# Shaping an antibody interface with RuvC

The starting design is an antibody Fv modelled with both chains against RuvC, a crossover junction endodeoxyribonuclease from Nitrospirota. All structures and binding outcomes here come from computation, not measurement.

Target sequence: MRILGIDPGSIKCGYGLIEATTPNPSLFYLSSGRIILSARKPLHIRLQELYTSLIDVISEYKPDEIVIEKIFFAKSVRVALSLGHTRGVVLLAASLTGIPIYEYSALEVKKAVVGYGRADKNQVQKLVKEILNIKHLLSSDSADAIALAICHANTKQIQHPSPIYRFTKQI

Starting design: VH: EVQLQQSGPELVQPGASVKISCKTSGYRFPVLVMHWVKQSHGKSLEWIGGIFWIVGRTSYKQSFKDKATLTVDKSSSTAYMELNSLTSEDSAVYYCATINLVYWGQGTLVTVSA VL: DILLTQSPAILSVSPGERVSFSCRASQSVDKDLHWFQQRINGSPRLLIEYASRSLSGIPSRFSGSGSGTDFTLTINSVESEDIADYYCQQDSYPSWTFGSGTKLEIK

Predicted complex (target, then binder):
Amino acid sequence: MRILGIDPGSIKCGYGLIEATTPNPSLFYLSSGRIILSARKPLHIRLQELYTSLIDVISEYKPDEIVIEKIFFAKSVRVALSLGHTRGVVLLAASLTGIPIYEYSALEVKKAVVGYGRADKNQVQKLVKEILNIKHLLSSDSADAIALAICHANTKQIQHPSPIYRFTKQI
Amino acid sequence: EVQLQQSGPELVQPGASVKISCKTSGYRFPVLVMHWVKQSHGKSLEWIGGIFWIVGRTSYKQSFKDKATLTVDKSSSTAYMELNSLTSEDSAVYYCATINLVYWGQGTLVTVSA
Amino acid sequence: DILLTQSPAILSVSPGERVSFSCRASQSVDKDLHWFQQRINGSPRLLIEYASRSLSGIPSRFSGSGSGTDFTLTINSVESEDIADYYCQQDSYPSWTFGSGTKLEIK
């Protein structure tokens, strides 16, 4: 099973792809990268480029499931709206390709990867590389996207998810 | 379904060691962390430590650092906790738990006889 | 370590009554506070995660609220099967801690 983690932002969108195998369960790193959106272009063009790039990633790697970070309270309305736009493009790409999409909060990701909710980003990045035996440098955006995928692999084993958690994880 | 099956009750002498097993089954992906928890009779739960299954990294509560040793055997899908230098204060039920503490073993009673 | 103080130690109520369990943290644990039920001779059972999210299969009469330092577990209408010990637990910080527990008794 291939899980694509996506970390949407206003100027950058990180992604990370892992594979989980059976009957000998293991997690494997497959790919990661960043989609750079030119801040000099109008919003609707940036969103079109994001969509096109996401479809290219999906077509190349053929993920079985997509995972994104849950919306959080931003300090400004402008930032919150910008994140909403990029997130909407990710949701649309998943819908049009028929791929199930799931979401997790930053706390859930940190707990799954590091073991506690107040873990910092350096701890997350270090453990992502150790868990998947990654030897090359990762951007923070790519590491966060991979951490989402690892979190999903761990959480998906829960057979009785909470009703609220179920509704926010998959549509 | 995910299941954690622990080894049976132990009756041991003071100063001895005991090794408790926790066999995992019924999951689609590797377990990331196995946790161990102590519960003395009539008392609360106490986290002992955790072991990251894939990398073998351990974390212990300071009070258990010299008492407990956590290991895993990936080939048998079994986690172990060894308790050394047993005293009457180590008499308790010991649990393994995983996947954000959603799945728990049935507990292993350890009794240290006088 | 984060101290979790549960009060009261014992709740004694009649069937159908509403009860609330209190958990207070010695410093903020954000929403990394979880509630467990433990029946006699049973293993702990996770009821509520992240202060307010019920696990699937948990009766709807159980609910949780709070953030930071003050947290509450509520049973809207207590049933005889709810006789158990109830624990809060935090994993906001590396050394995980449990509260001292509250015993629920039915009159």

Numbering runs sequentially along each chain, not by an antibody scheme. Binder residues are marked heavy or light; all others belong to the target.

Heavy CDR-H1 lies against Pro25 to Leu27 and the helix bearing Asn154 and Gln157, while CDR-H3 covers Ile158. The light chain surrounds Lys111 and follows the loop from Gly115 to Arg118. Each design is compared with its parent, the best design up to that point.

## The Gln157 region and the loop around Gly117

Problem: What happens on changing heavy tyrosine 103 to tryptophan and light aspartate 30 to threonine?

Solution: The design is predicted to bind far worse, so the parent stays. In the parent, heavy Tyr103 touches Ile158 and hydrogen-bonds to the Gln159 backbone, while light Asp30 forms a salt bridge with Arg118. Tryptophan lacks the hydroxyl and threonine the charge, but the new complex is too uncertain to show which change matters.

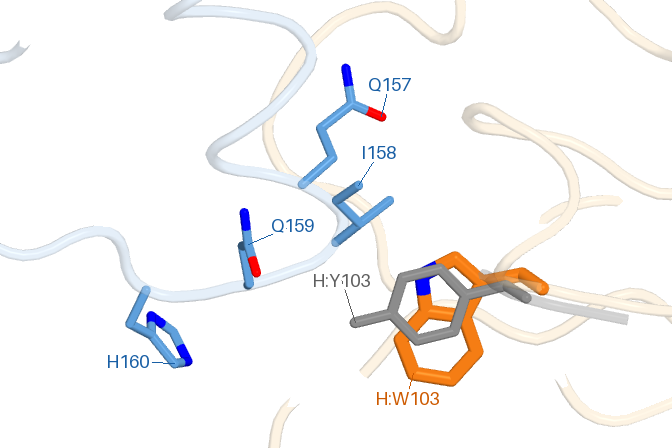
Heavy tyrosine 103 to tryptophan near Gln157, Ile158 and Gln159, with the old side chain gray, the new one orange and target residues blue. In every panel, a dashed line is a polar contact in that particular model; a bond that most other predictions lack is treated as absent in the text.

Problem: How does the design respond to changing light proline 94 to glutamate?

Solution: The modelled interaction gets stronger, and this becomes the parent. Both residues rest against Tyr116 from CDR-L3, and elsewhere heavy Tyr103 loses its bond to Gln159. These contacts do not explain the gain.

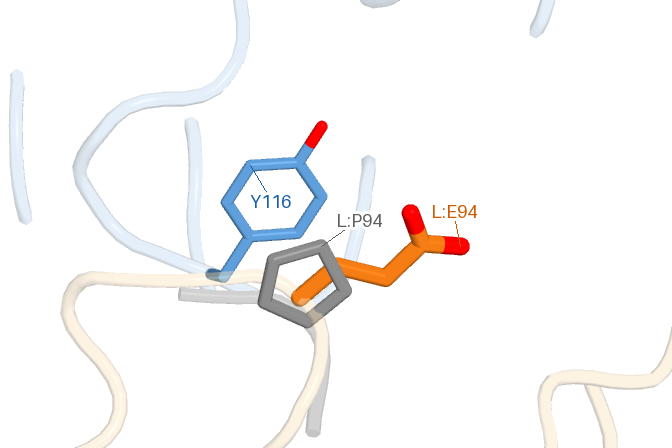
Light proline 94 to glutamate beside Tyr116.

Problem: What follows from changing heavy isoleucine 99 to phenylalanine and light aspartate 91 to glycine?

Solution: The pair brings a predicted gain and is carried forward. Heavy Phe99 meets Gln157 and Ile158 as isoleucine does, but with a broader surface. Light Gly91 keeps the backbone hydrogen bond to Gly117 and gives up the salt bridge to Lys111, which light Asp32 takes over. That handover may make the aspartate dispensable, though neither substitution can be credited alone.

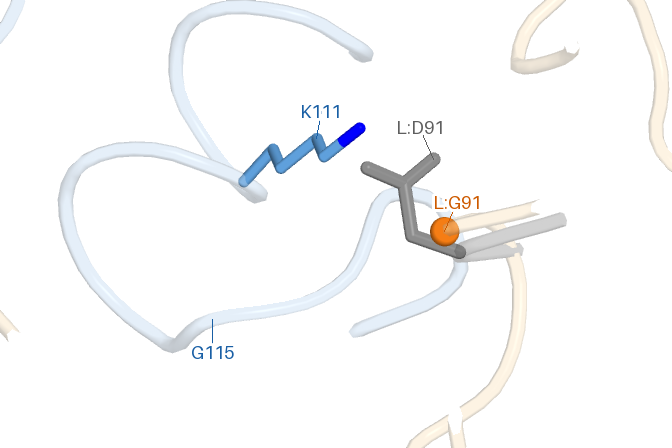
Light aspartate 91 to glycine, with Lys111 and Gly115.

Problem: What is the effect of changing light aspartate 32 to proline?

Solution: The predicted loss is large, and the substitution is dropped. In CDR-L1, light Asp32 lies against Leu107 and pairs with Lys111. Proline removes the charge and may distort the loop, but this is inference, since the variant cannot be placed reliably on the target.

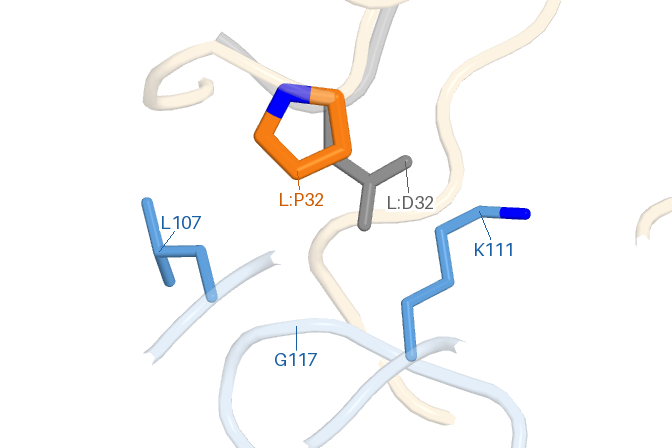
Light aspartate 32 to proline near Leu107, Lys111 and Gly117.

Problem: How does the design fare on changing heavy asparagine 100 to threonine and heavy tyrosine 103 to histidine?

Solution: It is predicted to bind worse, leaving the parent in place. Heavy Asn100 touches Lys111, whereas threonine hydrogen-bonds to Gln159. Heavy His103 stays against Ile158 but lacks the bond that tyrosine now makes to the Gln157 backbone, and heavy Phe99 also leaves Gln157. A looser hold on Gln157 may outweigh the new contacts, although the substitutions are not separated.

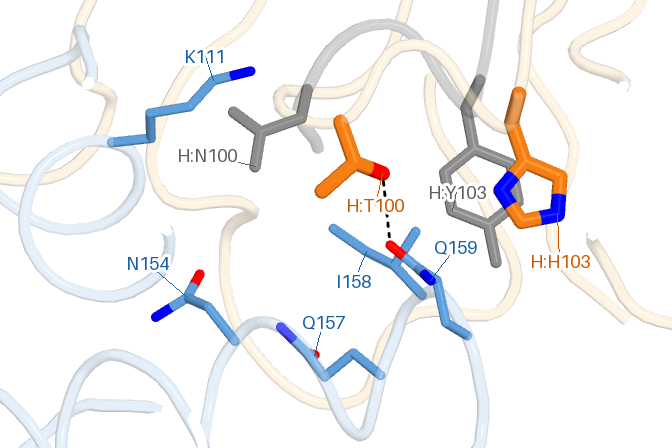
Heavy asparagine 100 to threonine and tyrosine 103 to histidine, with Lys111, Gln157, Ile158 and Gln159.

Problem: What comes of changing light tryptophan 96 to leucine?

Solution: Predicted binding is about the same, and the parent is retained. The tryptophan contacts Lys111 and donates a hydrogen bond to the Gly115 backbone, while leucine only grazes Gly115. Either those contacts contribute little or new ones compensate, such as heavy Asn100 against Ile158.

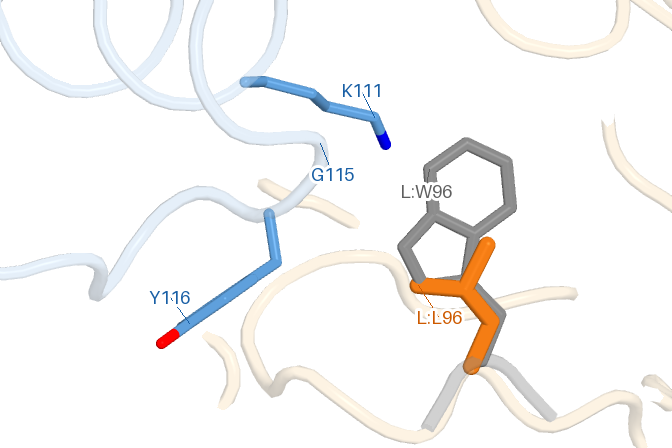
Light tryptophan 96 to leucine beside Lys111, Gly115 and Tyr116.

Problem: What does changing light serine 92 to phenylalanine do?

Solution: It is predicted to be helpful and joins the parent. The backbone hydrogen bonds to Gly117 and Arg118 persist, and the ring now lies against both residues and Leu107. Arg118 loses its other hydrogen bonds with light Ser92 and light Tyr93, as well as its salt bridge with light Asp30. Covering this partly nonpolar patch appears to be worth more than those polar links.

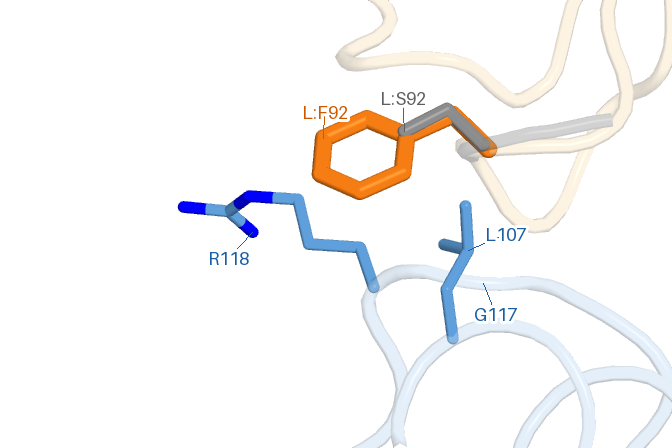
Light serine 92 to phenylalanine, with Leu107, Gly117 and Arg118.

## CDR-H1 and the surroundings of Lys111

Problem: What results from changing heavy leucine 32 to aspartate and heavy phenylalanine 99 to serine?

Solution: The modelled interaction gets weaker, so neither is kept. Heavy Leu32 rests on Asn154, which aspartate hardly reaches. Heavy Phe99 spans Asn154, Gln157 and Ile158, while serine retains only Ile158. This helix face seems to prefer larger hydrophobic partners, though the loss cannot be assigned to one position.

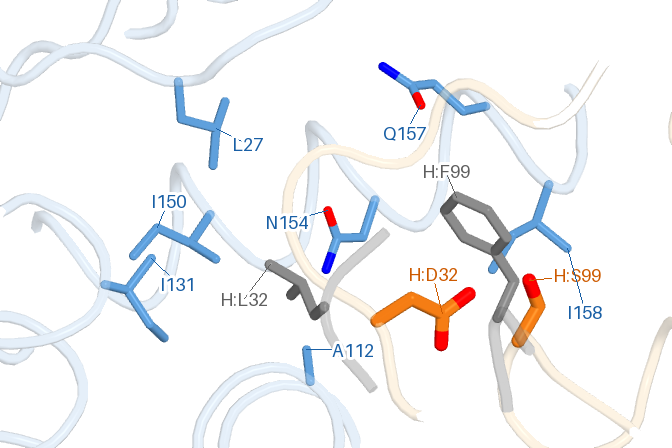
Heavy leucine 32 to aspartate and phenylalanine 99 to serine near Ile150, Asn154, Gln157 and Ile158.

Problem: What about changing heavy arginine 28 to threonine?

Solution: The prediction hardly moves, and arginine stays. Both residues bond to Gln157 through their backbone. Threonine gives up a hydrogen bond to the Lys156 backbone but adds one to Gln157 and touches Thr22, apparently an even trade.

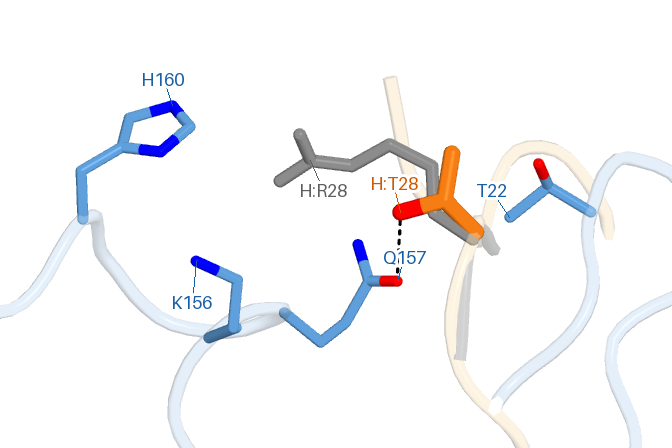
Heavy arginine 28 to threonine, with Thr22, Lys156 and Gln157.

Problem: What happens on changing light aspartate 32 to tryptophan?

Solution: The modelled interaction gets much weaker, and the parent stands. Tryptophan extends to Lys110 and Tyr116 but forfeits the salt bridge to Lys111 and a hydrogen bond to the Gly117 backbone. Light His34 also loses its bond to Lys111, which now pairs with light Glu49. Together with the proline result, this suggests that a small acidic residue here matters more than added surface.

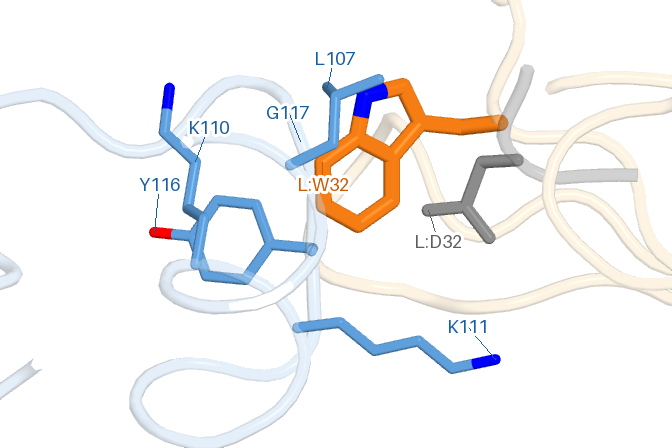
Light aspartate 32 to tryptophan among Leu107, Lys110, Lys111, Tyr116 and Gly117.

Problem: How does changing heavy valine 31 to isoleucine affect the design?

Solution: The design is predicted to bind better and becomes the parent. Neither residue makes lasting contact with the target, but neighbouring heavy Leu32 regains contact with Ile150. The larger side chain may act indirectly by adjusting how CDR-H1 sits.

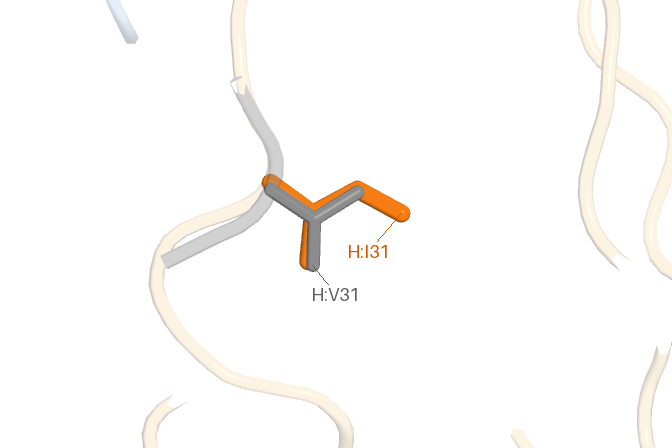
Heavy valine 31 to isoleucine, with no target residue near enough to draw.

Problem: What follows from changing light tryptophan 96 to valine?

Solution: The substitution is predicted to be harmless but offers no advantage, so it is not adopted. Valine loses the tryptophan's contacts with Lys111 and Gly115 and makes no stable ones of its own. As with leucine, heavy Asn100 picks up Ile158, and the large ring appears dispensable.

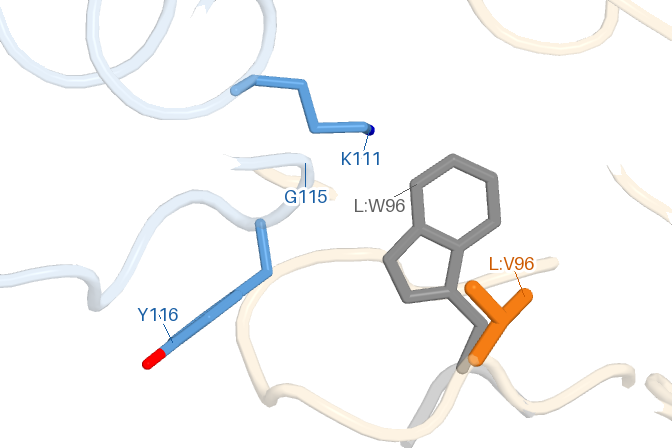
Light tryptophan 96 to valine near Lys111, Gly115 and Tyr116.

Problem: What is the effect of changing light histidine 34 to arginine?

Solution: The result is a predicted loss, and histidine remains. Light His34 hydrogen-bonds to Lys111, whereas arginine puts a positive charge beside that lysine. Repulsion in place of a hydrogen bond is the likely cost.

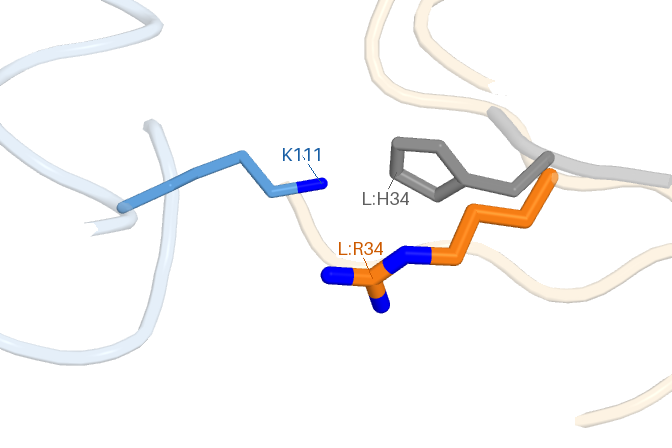
Light histidine 34 to arginine beside Lys111.

## Around CDR-H2 and the light framework

Problem: What comes of changing heavy valine 33 to leucine and heavy phenylalanine 52 to histidine?

Solution: Together they strengthen the modelled interaction, and both are kept. Heavy Val33 has no consistent target contact, while leucine brushes Lys111, Ala112, Val114 and Gly115. Heavy His52 exchanges phenylalanine's contacts with Val114 and Leu127 for contact with Ile131 and a hydrogen bond to the Val113 backbone. Nearby, the heavy Pro30 backbone gains a bond to Asn154. A polar ring may suit this mix of backbone and hydrophobic surface, but neither substitution is tested alone.

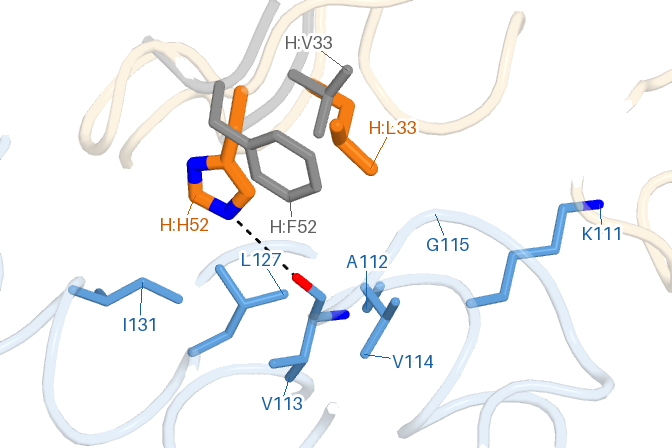
Heavy valine 33 to leucine and phenylalanine 52 to histidine, with Lys111 through Gly115, Leu127 and Ile131.

Problem: How does the design respond to changing heavy valine 55 to tyrosine?

Solution: This is predicted to be harmful, so valine is retained. Heavy Val55 fits against Leu127, Glu130 and Ile131, and tyrosine loses Ile131. Heavy Leu32 also leaves Ala112 and Ile150, and heavy Pro30 loses its bond to Asn154. The bulky ring may therefore unseat the adjacent loop.

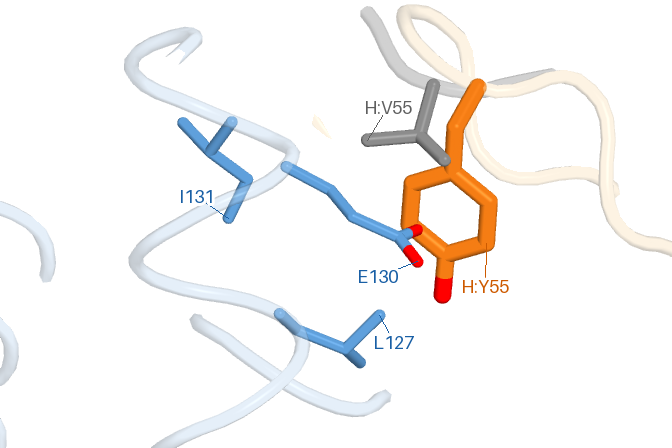
Heavy valine 55 to tyrosine near Leu127, Glu130 and Ile131.

Problem: What does changing light glutamate 49 to glutamine do?

Solution: Modelled binding is essentially unchanged, and the parent stays. Either side chain at this framework position only skims Gln159, while heavy Asn100 gains a hydrogen bond to Lys111 in the variant. The negative charge seems unnecessary in this parent.

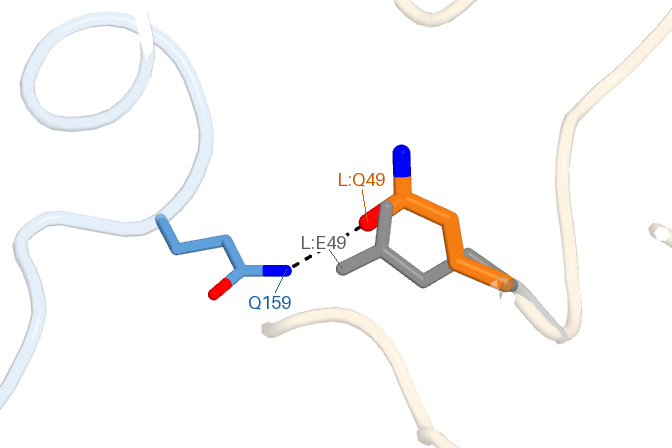
Light glutamate 49 to glutamine beside Gln159.

## The whole interface

The best design carries heavy Ile31, Leu33, His52 and Phe99, together with light Gly91, Phe92 and Glu94. It is predicted to bind far better than the starting design, and its interface is modelled with confidence.

Final design: VH: EVQLQQSGPELVQPGASVKISCKTSGYRFPILLMHWVKQSHGKSLEWIGGIHWIVGRTSYKQSFKDKATLTVDKSSSTAYMELNSLTSEDSAVYYCATFNLVYWGQGTLVTVSA VL: DILLTQSPAILSVSPGERVSFSCRASQSVDKDLHWFQQRINGSPRLLIEYASRSLSGIPSRFSGSGSGTDFTLTINSVESEDIADYYCQQGFYESWTFGSGTKLEIK

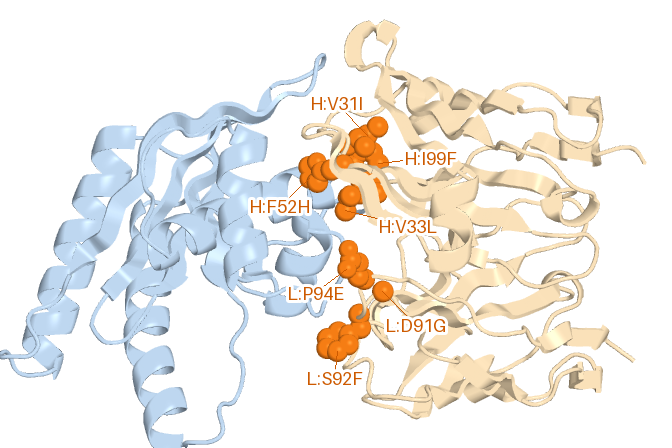
The whole final complex, with the target pale blue, the binder pale orange and side chains that differ from the start as orange spheres.

On the light chain, the predictions favor a small acid at position 32 and a hydrogen-bonding histidine at 34, both facing Lys111. Light positions 91 and 92 hold the Gly117 and Arg118 loop through backbone bonds, and an aromatic ring at light 92 also covers Leu107. Glutamate is preferred to proline at light 94 for unclear reasons, while light 49 and 96 tolerate the replacements tried.

On the heavy chain, they favor hydrophobic Leu32 and Phe99 along the target helix from Ile150 to Ile158, with heavy Tyr103 bonding to the Gln157 backbone and heavy Ile31 perhaps supporting its loop. Heavy His52, accompanied by heavy Leu33, and compact heavy Val55 suit the patch around Ile131. Apart from positions 31 and 55, these heavy-chain preferences rest on paired substitutions.

The predictions argue against positive charge beside Lys111, proline or a bulky ring at light 32, a large ring at heavy 55, and small polar residues together at heavy 32 and 99.